# A helical minibinder and its interface with a putative DNA-binding protein

The target is a putative DNA-binding protein from Hyphomicrobiales, or possibly one domain of it: MQTINWNKAAIRKVSVRLDGHATSFSLEQPFLDILKTMAQNRKIAFARLVAQIDESRPAHINLSSALRLAVLESLTKHIASPAVNH

The starting design is a 94-residue minibinder: SAEEDLMALILGLAQHFIAEDMRQSPWKMSKTQYAIIKSLLKKLRGALPKMKGISKKNRKALEKMIKDTEDLLEKVLKEKEEKDKAERAANGGN

Folding the sequences together gives this model.
Amino acid sequence: MQTINWNKAAIRKVSVRLDGHATSFSLEQPFLDILKTMAQNRKIAFARLVAQIDESRPAHINLSSALRLAVLESLTKHIASPAVNH
Amino acid sequence: SAEEDLMALILGLAQHFIAEDMRQSPWKMSKTQYAIIKSLLKKLRGALPKMKGISKKNRKALEKMIKDTEDLLEKVLKEKEEKDKAERAANGGN
């Protein structure tokens, strides 16, 4: 069983373009890798996924936090599948 | 197994997420975010006994990781509540 080595987790500055609006955020590589996989699985552009999360987040939650939370929620669905319950 | 690795990954990411809030702003999590993480941990705790093919050693390790993450989350929530209360008092009872 392997834990993440945060000493190797590079922080990446990422910019995405949303029609007429540039958005930047910084995220650890492990979160970024999973976000990119989420976009691929949904067959949408990475920038589109970021835009969807940005638009749906409560105003008091910053974008980087919302992105990290989206990663956690997505992964947990694979463990907490209703088919496993009961 | 794949399920063991996935649960360990989720717990490691969650611990990191929580630790960033303790470290410093501007990435402070809201009470709403803490509640969501608490719900995720509850789901993991409920799923762990139902995992098959897991060794006793790995089951104990995952149980400890869940407990450690729950304890960390509770500590951070308590500290945030105390800071919010102190800030309110310092502002002259707003």

The target site is largely helical, with hydrophobic residues including Ile4, Trp6, Phe31, Leu69, Leu72, Leu75 and Ile79. It also takes in Glu28 on a strand and a loop bearing His60 and Ile61. The binder meets it mainly through helices 1 and 2.

None of these binders has been made or assayed, so all structures and outcomes are computed. Each variant is compared with the reference, the best design so far. Changes are always in the binder, and target residues are labelled as such.

## Helix 1 and the edges of the site

Q: Claim: changing methionine 7 to valine and leucine 9 to isoleucine gives a better binder than the starting reference. Agree or disagree?

A: Disagree; it is predicted to bind far worse. In the reference's helix 1, Met7 rests on target Ile79, and Leu9 on target Ile4, Ile34 and Leu75. The variant has no reliable placement. Both replacements branch near the backbone, which may suit this helix poorly.

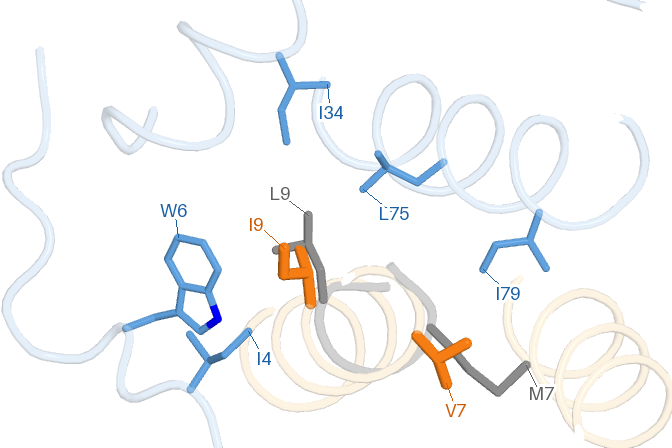
Leucine 9 to isoleucine and methionine 7 to valine near target Ile4, Leu75 and Ile79, with old side chains gray, new ones orange and target residues blue. The close-ups each come from a single predicted structure, whose polar contacts are dashed; the text counts only contacts that most of the models share.

Q: Is changing glutamate 4 to tryptophan and proline 26 to valine harmful or helpful?

A: Harmful, by prediction. On helix 1, Glu4 grazes target Met1, whereas Trp4 lies against target Gln2. Binder Leu62 loses target Met1. Loop position 26 has no lasting target contact either way, so any effect there is probably on loop shape.

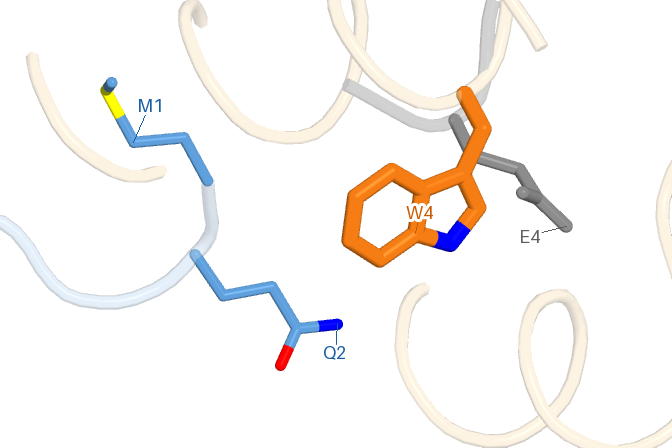
Glutamate 4 to tryptophan, with target Met1 and Gln2.

Q: What happens to binding if we change alanine 14 to methionine and threonine 32 to isoleucine?

A: Predicted binding gets weaker. Helix 1 position 14 trades a faint touch on target Leu72 for one on target Phe31, while helix 2 position 32 firms up against target His60. The binder shifts: its Leu6 leaves target Leu75, His78 and Ile79 for target Pro30 and Ile34. That displacement may outweigh the local gain.

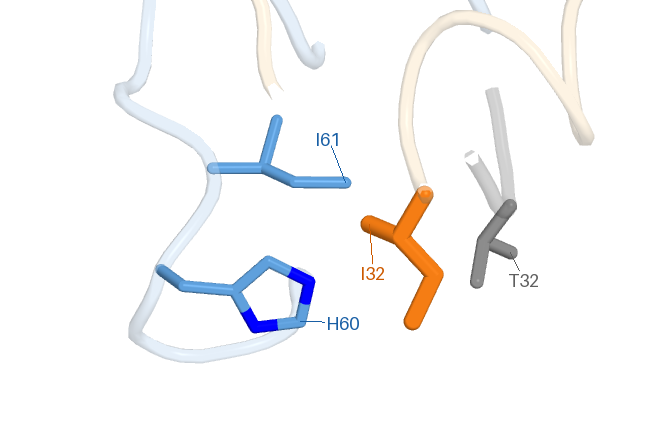
Threonine 32 to isoleucine, with target His60 and Ile61.

Q: Claim: changing aspartate 5 to tyrosine and histidine 16 to phenylalanine improves on the reference. Agree or disagree?

A: Disagree; predicted binding is far worse, with no clear docking arrangement. On helix 1, Asp5 only brushes target Met1, but His16 sits against target Trp6 and hydrogen-bonds to target Glu28. Phenylalanine cannot make that bond, a plausible cost, though Tyr5 may contribute.

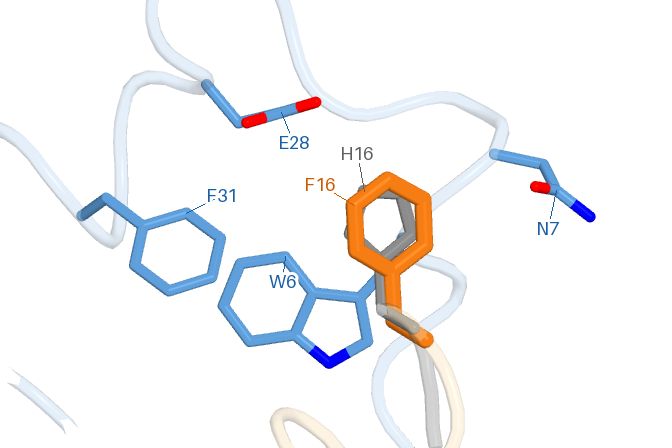
Histidine 16 to phenylalanine, with target Trp6, Glu28 and Phe31.

## Around target Ile79 and the His60 loop

Q: Is changing glutamate 3 to arginine and glutamine 33 to alanine harmful or helpful?

A: Helpful, by a large predicted margin, and both changes enter the reference. Where Glu3 hardly reaches target Ile79, Arg3 hydrogen-bonds to its backbone. On helix 2, Ala33 gives up most of glutamine's contact with target Ile61, but binder Met29 now meets that residue and binder Lys28 meets target His60. The smaller side chain may let its neighbors approach, although neither change is tested alone.

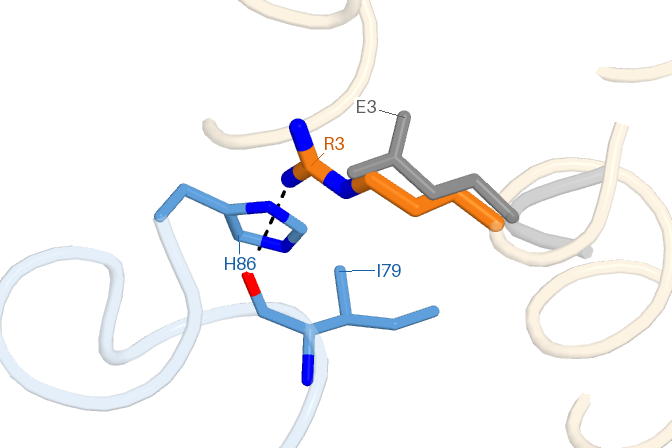
Glutamate 3 to arginine, with target Ile79 and His86.

Q: What happens to binding with threonine 32 to isoleucine and isoleucine 36 to methionine?

A: It is predicted to weaken. On helix 2, position 32 contacts target Ile61 either way. Ile36 spans target Leu69 and Glu73, while Met36 keeps only the leucine. Reduced packing or the loss of threonine's hydroxyl could be responsible.

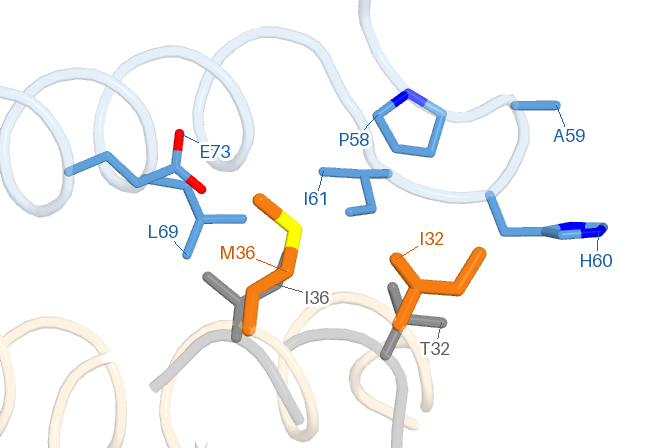
Threonine 32 to isoleucine and isoleucine 36 to methionine, with target Ile61, Leu69 and Glu73.

## The hydrophobic face and its polar rim

Q: Claim: changing leucine 9 to phenylalanine and histidine 16 to tyrosine makes a better binder. Agree or disagree?

A: Disagree; modelled binding is far worse. Phe9 keeps target Ile4 and Leu75 and adds target Ile34. Tyr16 preserves histidine's contacts, including the bond to target Glu28. Binder Leu6 loses target Leu75 and binder Lys28 loses target His60, but the contacts hardly explain so large a drop.

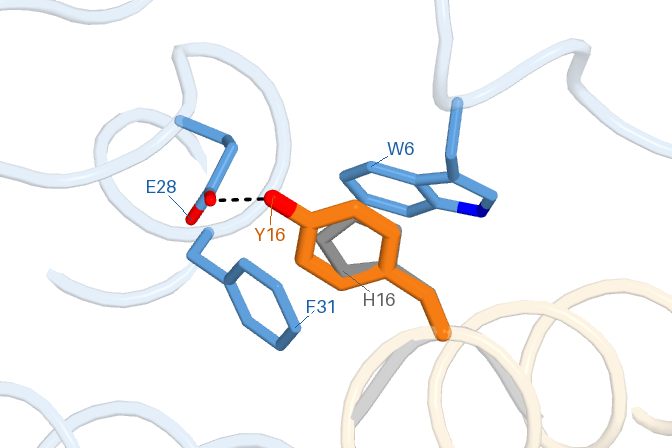
Histidine 16 to tyrosine, with target Trp6, Glu28 and Phe31.

Q: Is changing lysine 43 to glycine and leucine 62 to glutamate harmful or helpful?

A: Very harmful, the prediction suggests, and no dependable complex forms. In the reference, Lys43 on helix 2 leans on target Thr76, and Leu62 on helix 3 on target Met1. Glycine may loosen its helix, while glutamate puts charge at a nonpolar contact.

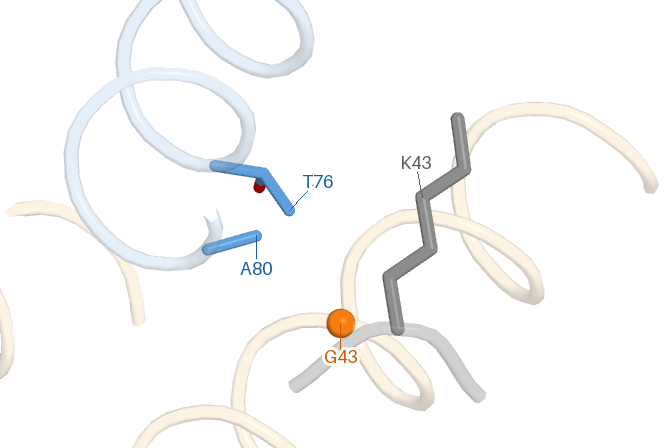
Lysine 43 to glycine, with target Thr76 and Ala80.

Q: What happens if we change arginine 3 to lysine and phenylalanine 17 to lysine?

A: Predicted binding gets much weaker. Lys3 loses the backbone bond to target Ile79. Further along helix 1, Lys17 retains target Ser65, Arg68 and Leu69, even hydrogen-bonding to the serine, but its positive charge may sit badly beside the arginine. Binder Lys28 and Met29 also lose the target loop.

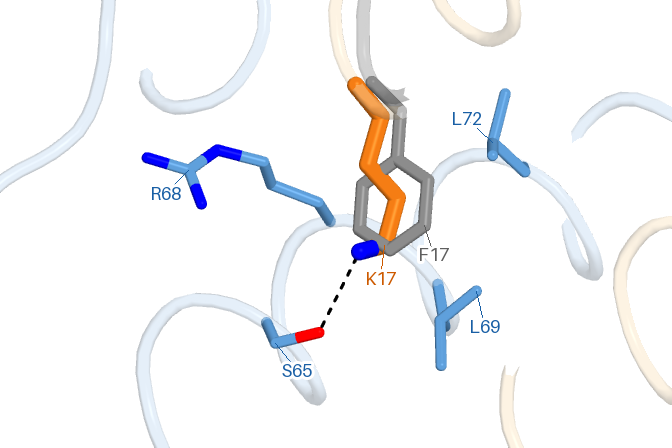
Phenylalanine 17 to lysine, with target Ser65, Arg68 and Leu69.

Q: Claim: the variant with leucine 13 to aspartate and leucine 40 to glutamate beats the reference. Agree or disagree?

A: Disagree; it is expected to bind far worse and cannot be placed with confidence. Leu13 on helix 1 nestles among target Ile4, Trp6 and Phe31, and Leu40 on helix 2 covers target Leu72 and Thr76. Burying carboxylates there is probably costly.

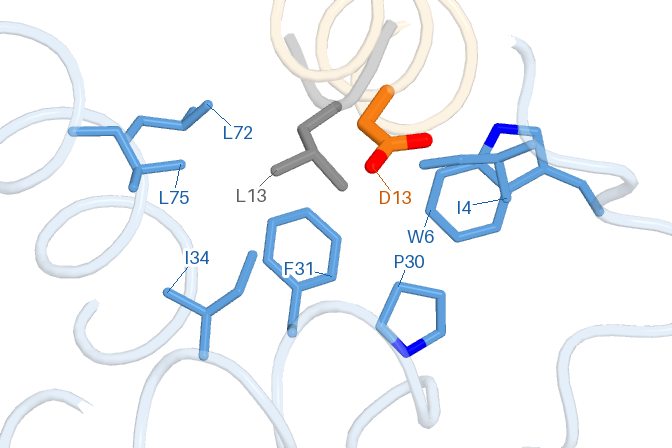
Leucine 13 to aspartate, overlaid on the reference pose, with target Ile4, Trp6 and Phe31.

Q: Is changing glycine 12 to phenylalanine and phenylalanine 17 to valine harmful or helpful?

A: Strongly harmful, as modelled. On helix 1, Phe12 presses against target Trp6, which glycine only skims. Val17 keeps target Arg68 and gains target Phe31 but loses target Ser65 and Leu69. Contacts with the target loop rearrange, and binder Leu9 loses target Ile4. Valine may be too short, or the new ring may displace the helix.

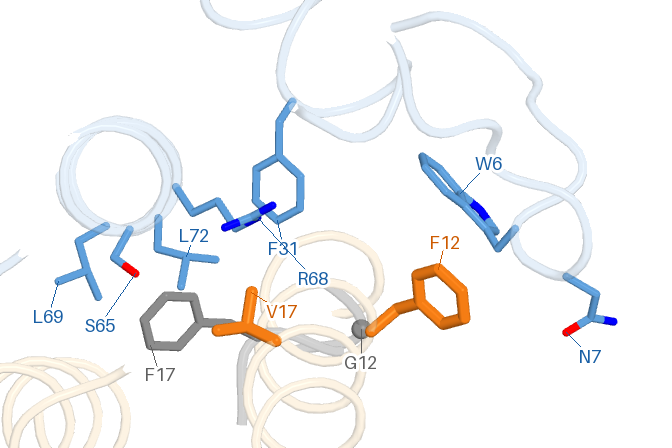
Phenylalanine 17 to valine and glycine 12 to phenylalanine, with target Trp6, Phe31, Arg68 and Leu69.

Q: What happens to binding with alanine 33 to lysine and isoleucine 37 to lysine?

A: Computed binding falls sharply, leaving the binder's position uncertain. In the reference's helix 2, Ala33 lightly touches target Ile61 and Ile37 rests on target Leu69. Long, charged side chains probably fit poorly against these nonpolar partners.

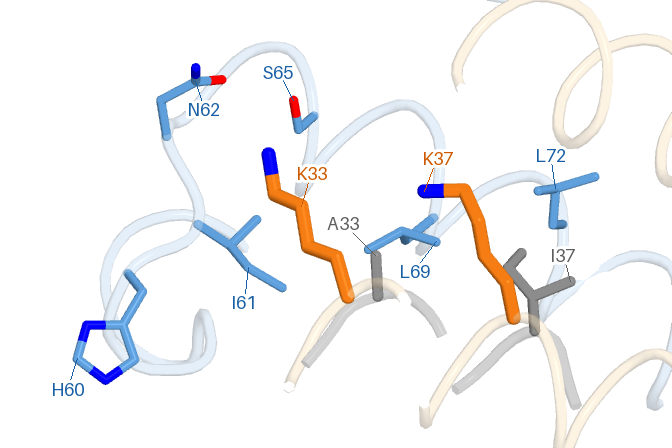
Alanine 33 to lysine and isoleucine 37 to lysine, overlaid on the reference pose, with target Ile61 and Leu69.

Q: Claim: changing leucine 6 to serine and histidine 16 to valine gives a better binder. Agree or disagree?

A: Disagree; it is predicted to bind worse. Leu6 reaches target Leu75, His78 and Ile79, while Ser6 keeps only the last. Val16 still touches target Glu28 but loses the hydrogen bond, along with target Trp6 and Phe31. Thinner packing along helix 1 is a likely cause.

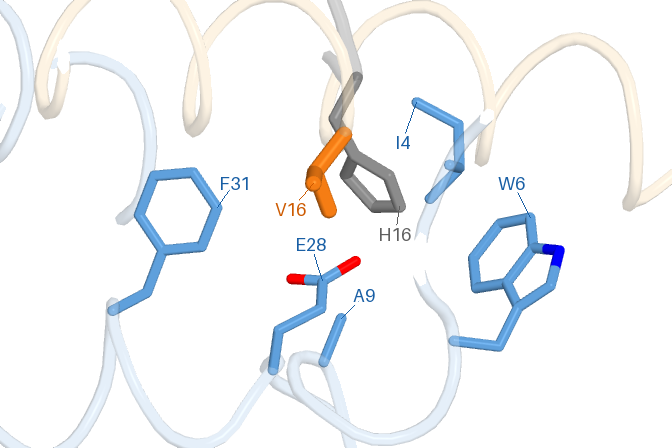
Histidine 16 to valine, with target Trp6, Glu28 and Phe31.

## Along the target helix from Leu69 to Ile79

Q: Is changing isoleucine 10 to glutamine and methionine 65 to alanine harmful or helpful?

A: Very harmful in the prediction, which finds no convincing bound arrangement. Ile10 on helix 1 contacts target Leu75 and Ile79, where a longer, polar amide may not fit. Met65 on helix 3 scarcely meets target Met1, but could support the binder's fold.

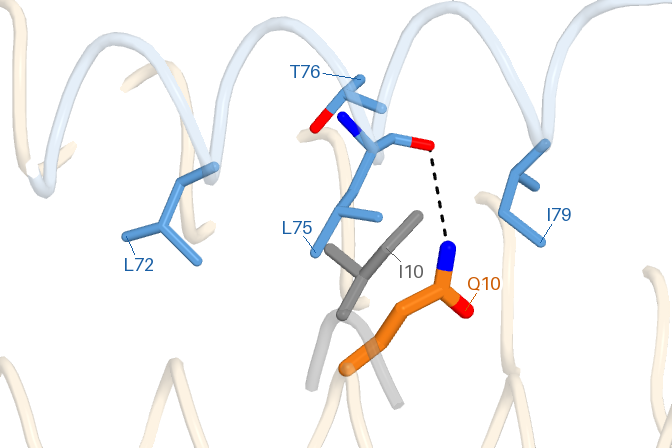
Isoleucine 10 to glutamine, with target Leu75 and Ile79.

Q: What happens if we change isoleucine 37 to leucine and leucine 40 to aspartate?

A: Expected binding gets far weaker, and docking becomes unreliable. The original residues cover target Leu69, Leu72 and Thr76. Leu37 stays hydrophobic, so the charge at binder position 40 is the likelier culprit, though it is not isolated.

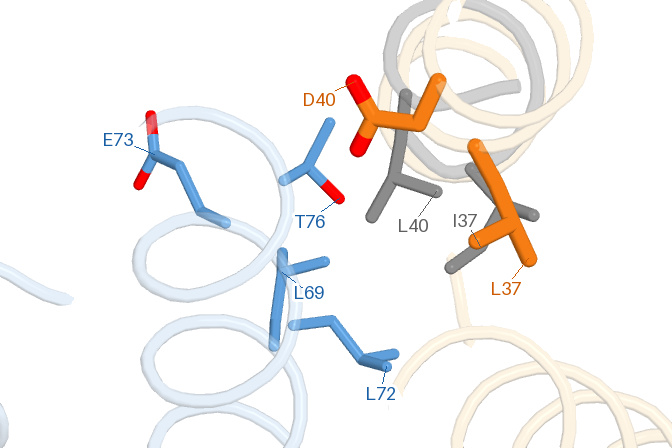
Leucine 40 to aspartate and isoleucine 37 to leucine, with target Leu69, Leu72 and Thr76.

Q: Claim: changing leucine 13 to phenylalanine and histidine 16 to leucine improves on the reference. Agree or disagree?

A: Disagree; predicted binding is far worse. Phe13 keeps leucine's partners and adds target Pro30, Ile34, Val71, Leu72 and Leu75. Leu16 loses target Phe31 and the bond to target Glu28. The added contacts may reflect crowding, or simply fail to repay those losses.

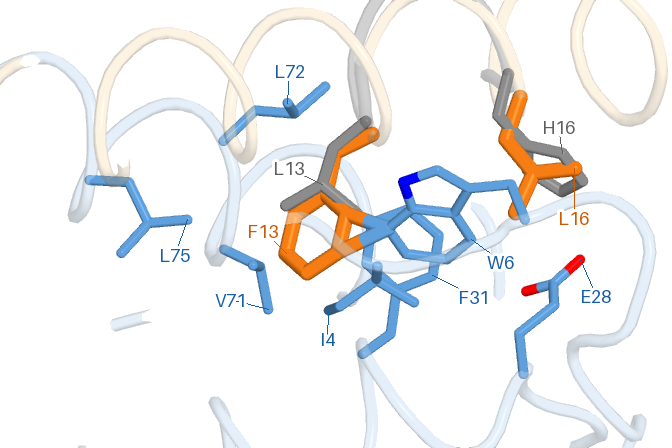
Leucine 13 to phenylalanine and histidine 16 to leucine, with target Trp6, Glu28, Phe31 and Leu72.

Q: Is changing arginine 3 to glutamate and leucine 40 to phenylalanine harmful or helpful?

A: Severely harmful, by prediction, with no trustworthy placement. Glutamate's side chain cannot donate arginine's hydrogen bond to target Ile79, and phenylalanine may be too bulky where Leu40 meets target Leu72 and Thr76.

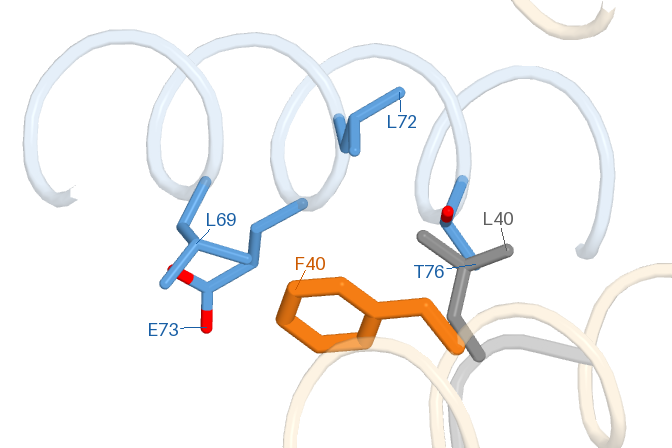
Leucine 40 to phenylalanine, with target Leu72, Glu73 and Thr76.

Q: What happens to binding with aspartate 5 to asparagine and isoleucine 10 to threonine?

A: It is predicted to improve, and both changes enter the reference. Asp5 grazes target Gln2, and Asn5 grazes target Met1 as well. Thr10 keeps target Leu75 but loses target Ile79. These contacts do not explain the gain. Removing a charge may help, and compact threonine may fit where glutamine does not.

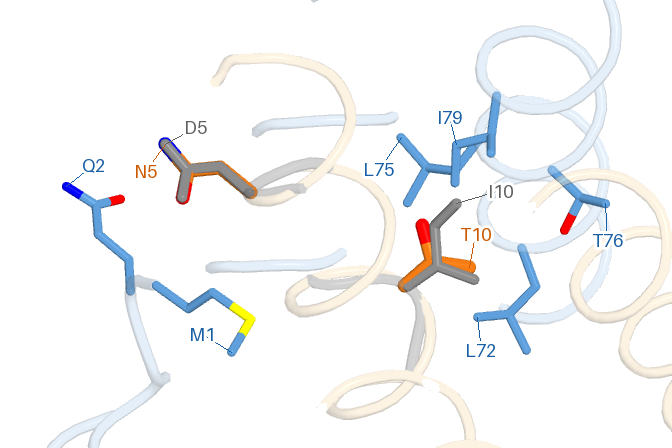
Isoleucine 10 to threonine and aspartate 5 to asparagine, with target Met1, Gln2, Leu75 and Ile79.

## The whole interface

The best design, predicted to bind far better than the start, combines glutamate 3 to arginine, aspartate 5 to asparagine, isoleucine 10 to threonine and glutamine 33 to alanine: SARENLMALTLGLAQHFIAEDMRQSPWKMSKTAYAIIKSLLKKLRGALPKMKGISKKNRKALEKMIKDTEDLLEKVLKEKEEKDKAERAANGGN

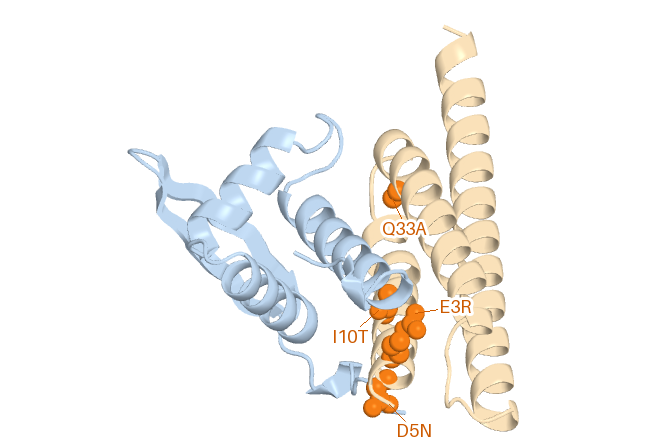
The final complex, with the target pale blue, the binder pale orange and side chains that differ from the start as orange spheres.

Because the changes come in pairs, preferences at single positions are inferences. The predictions favor medium-sized hydrophobic side chains at the center: binder Leu6, Met7, Leu9 and Leu13 against target Ile4, Trp6, Phe31, Leu75 and Ile79, and binder Ile36, Ile37 and Leu40 against target Leu69, Leu72 and Thr76. Binder Phe17 supplies a ring beside target Arg68 and Leu69.

At the rim, they favor hydrogen bonds from Arg3 to the backbone of target Ile79 and from His16 to target Glu28. The final model also bonds Thr32 to target His60 and gives Asp21 a salt bridge to target Arg68. Small Ala33, compact Thr10 and neutral Asn5 complete the preferred binder.

The predictions disfavor variants with charge at binder positions 13, 17, 37 or 40, aromatic rings in place of leucines 9, 13 or 40, or any of the replacements tried for His16, even when they add contacts.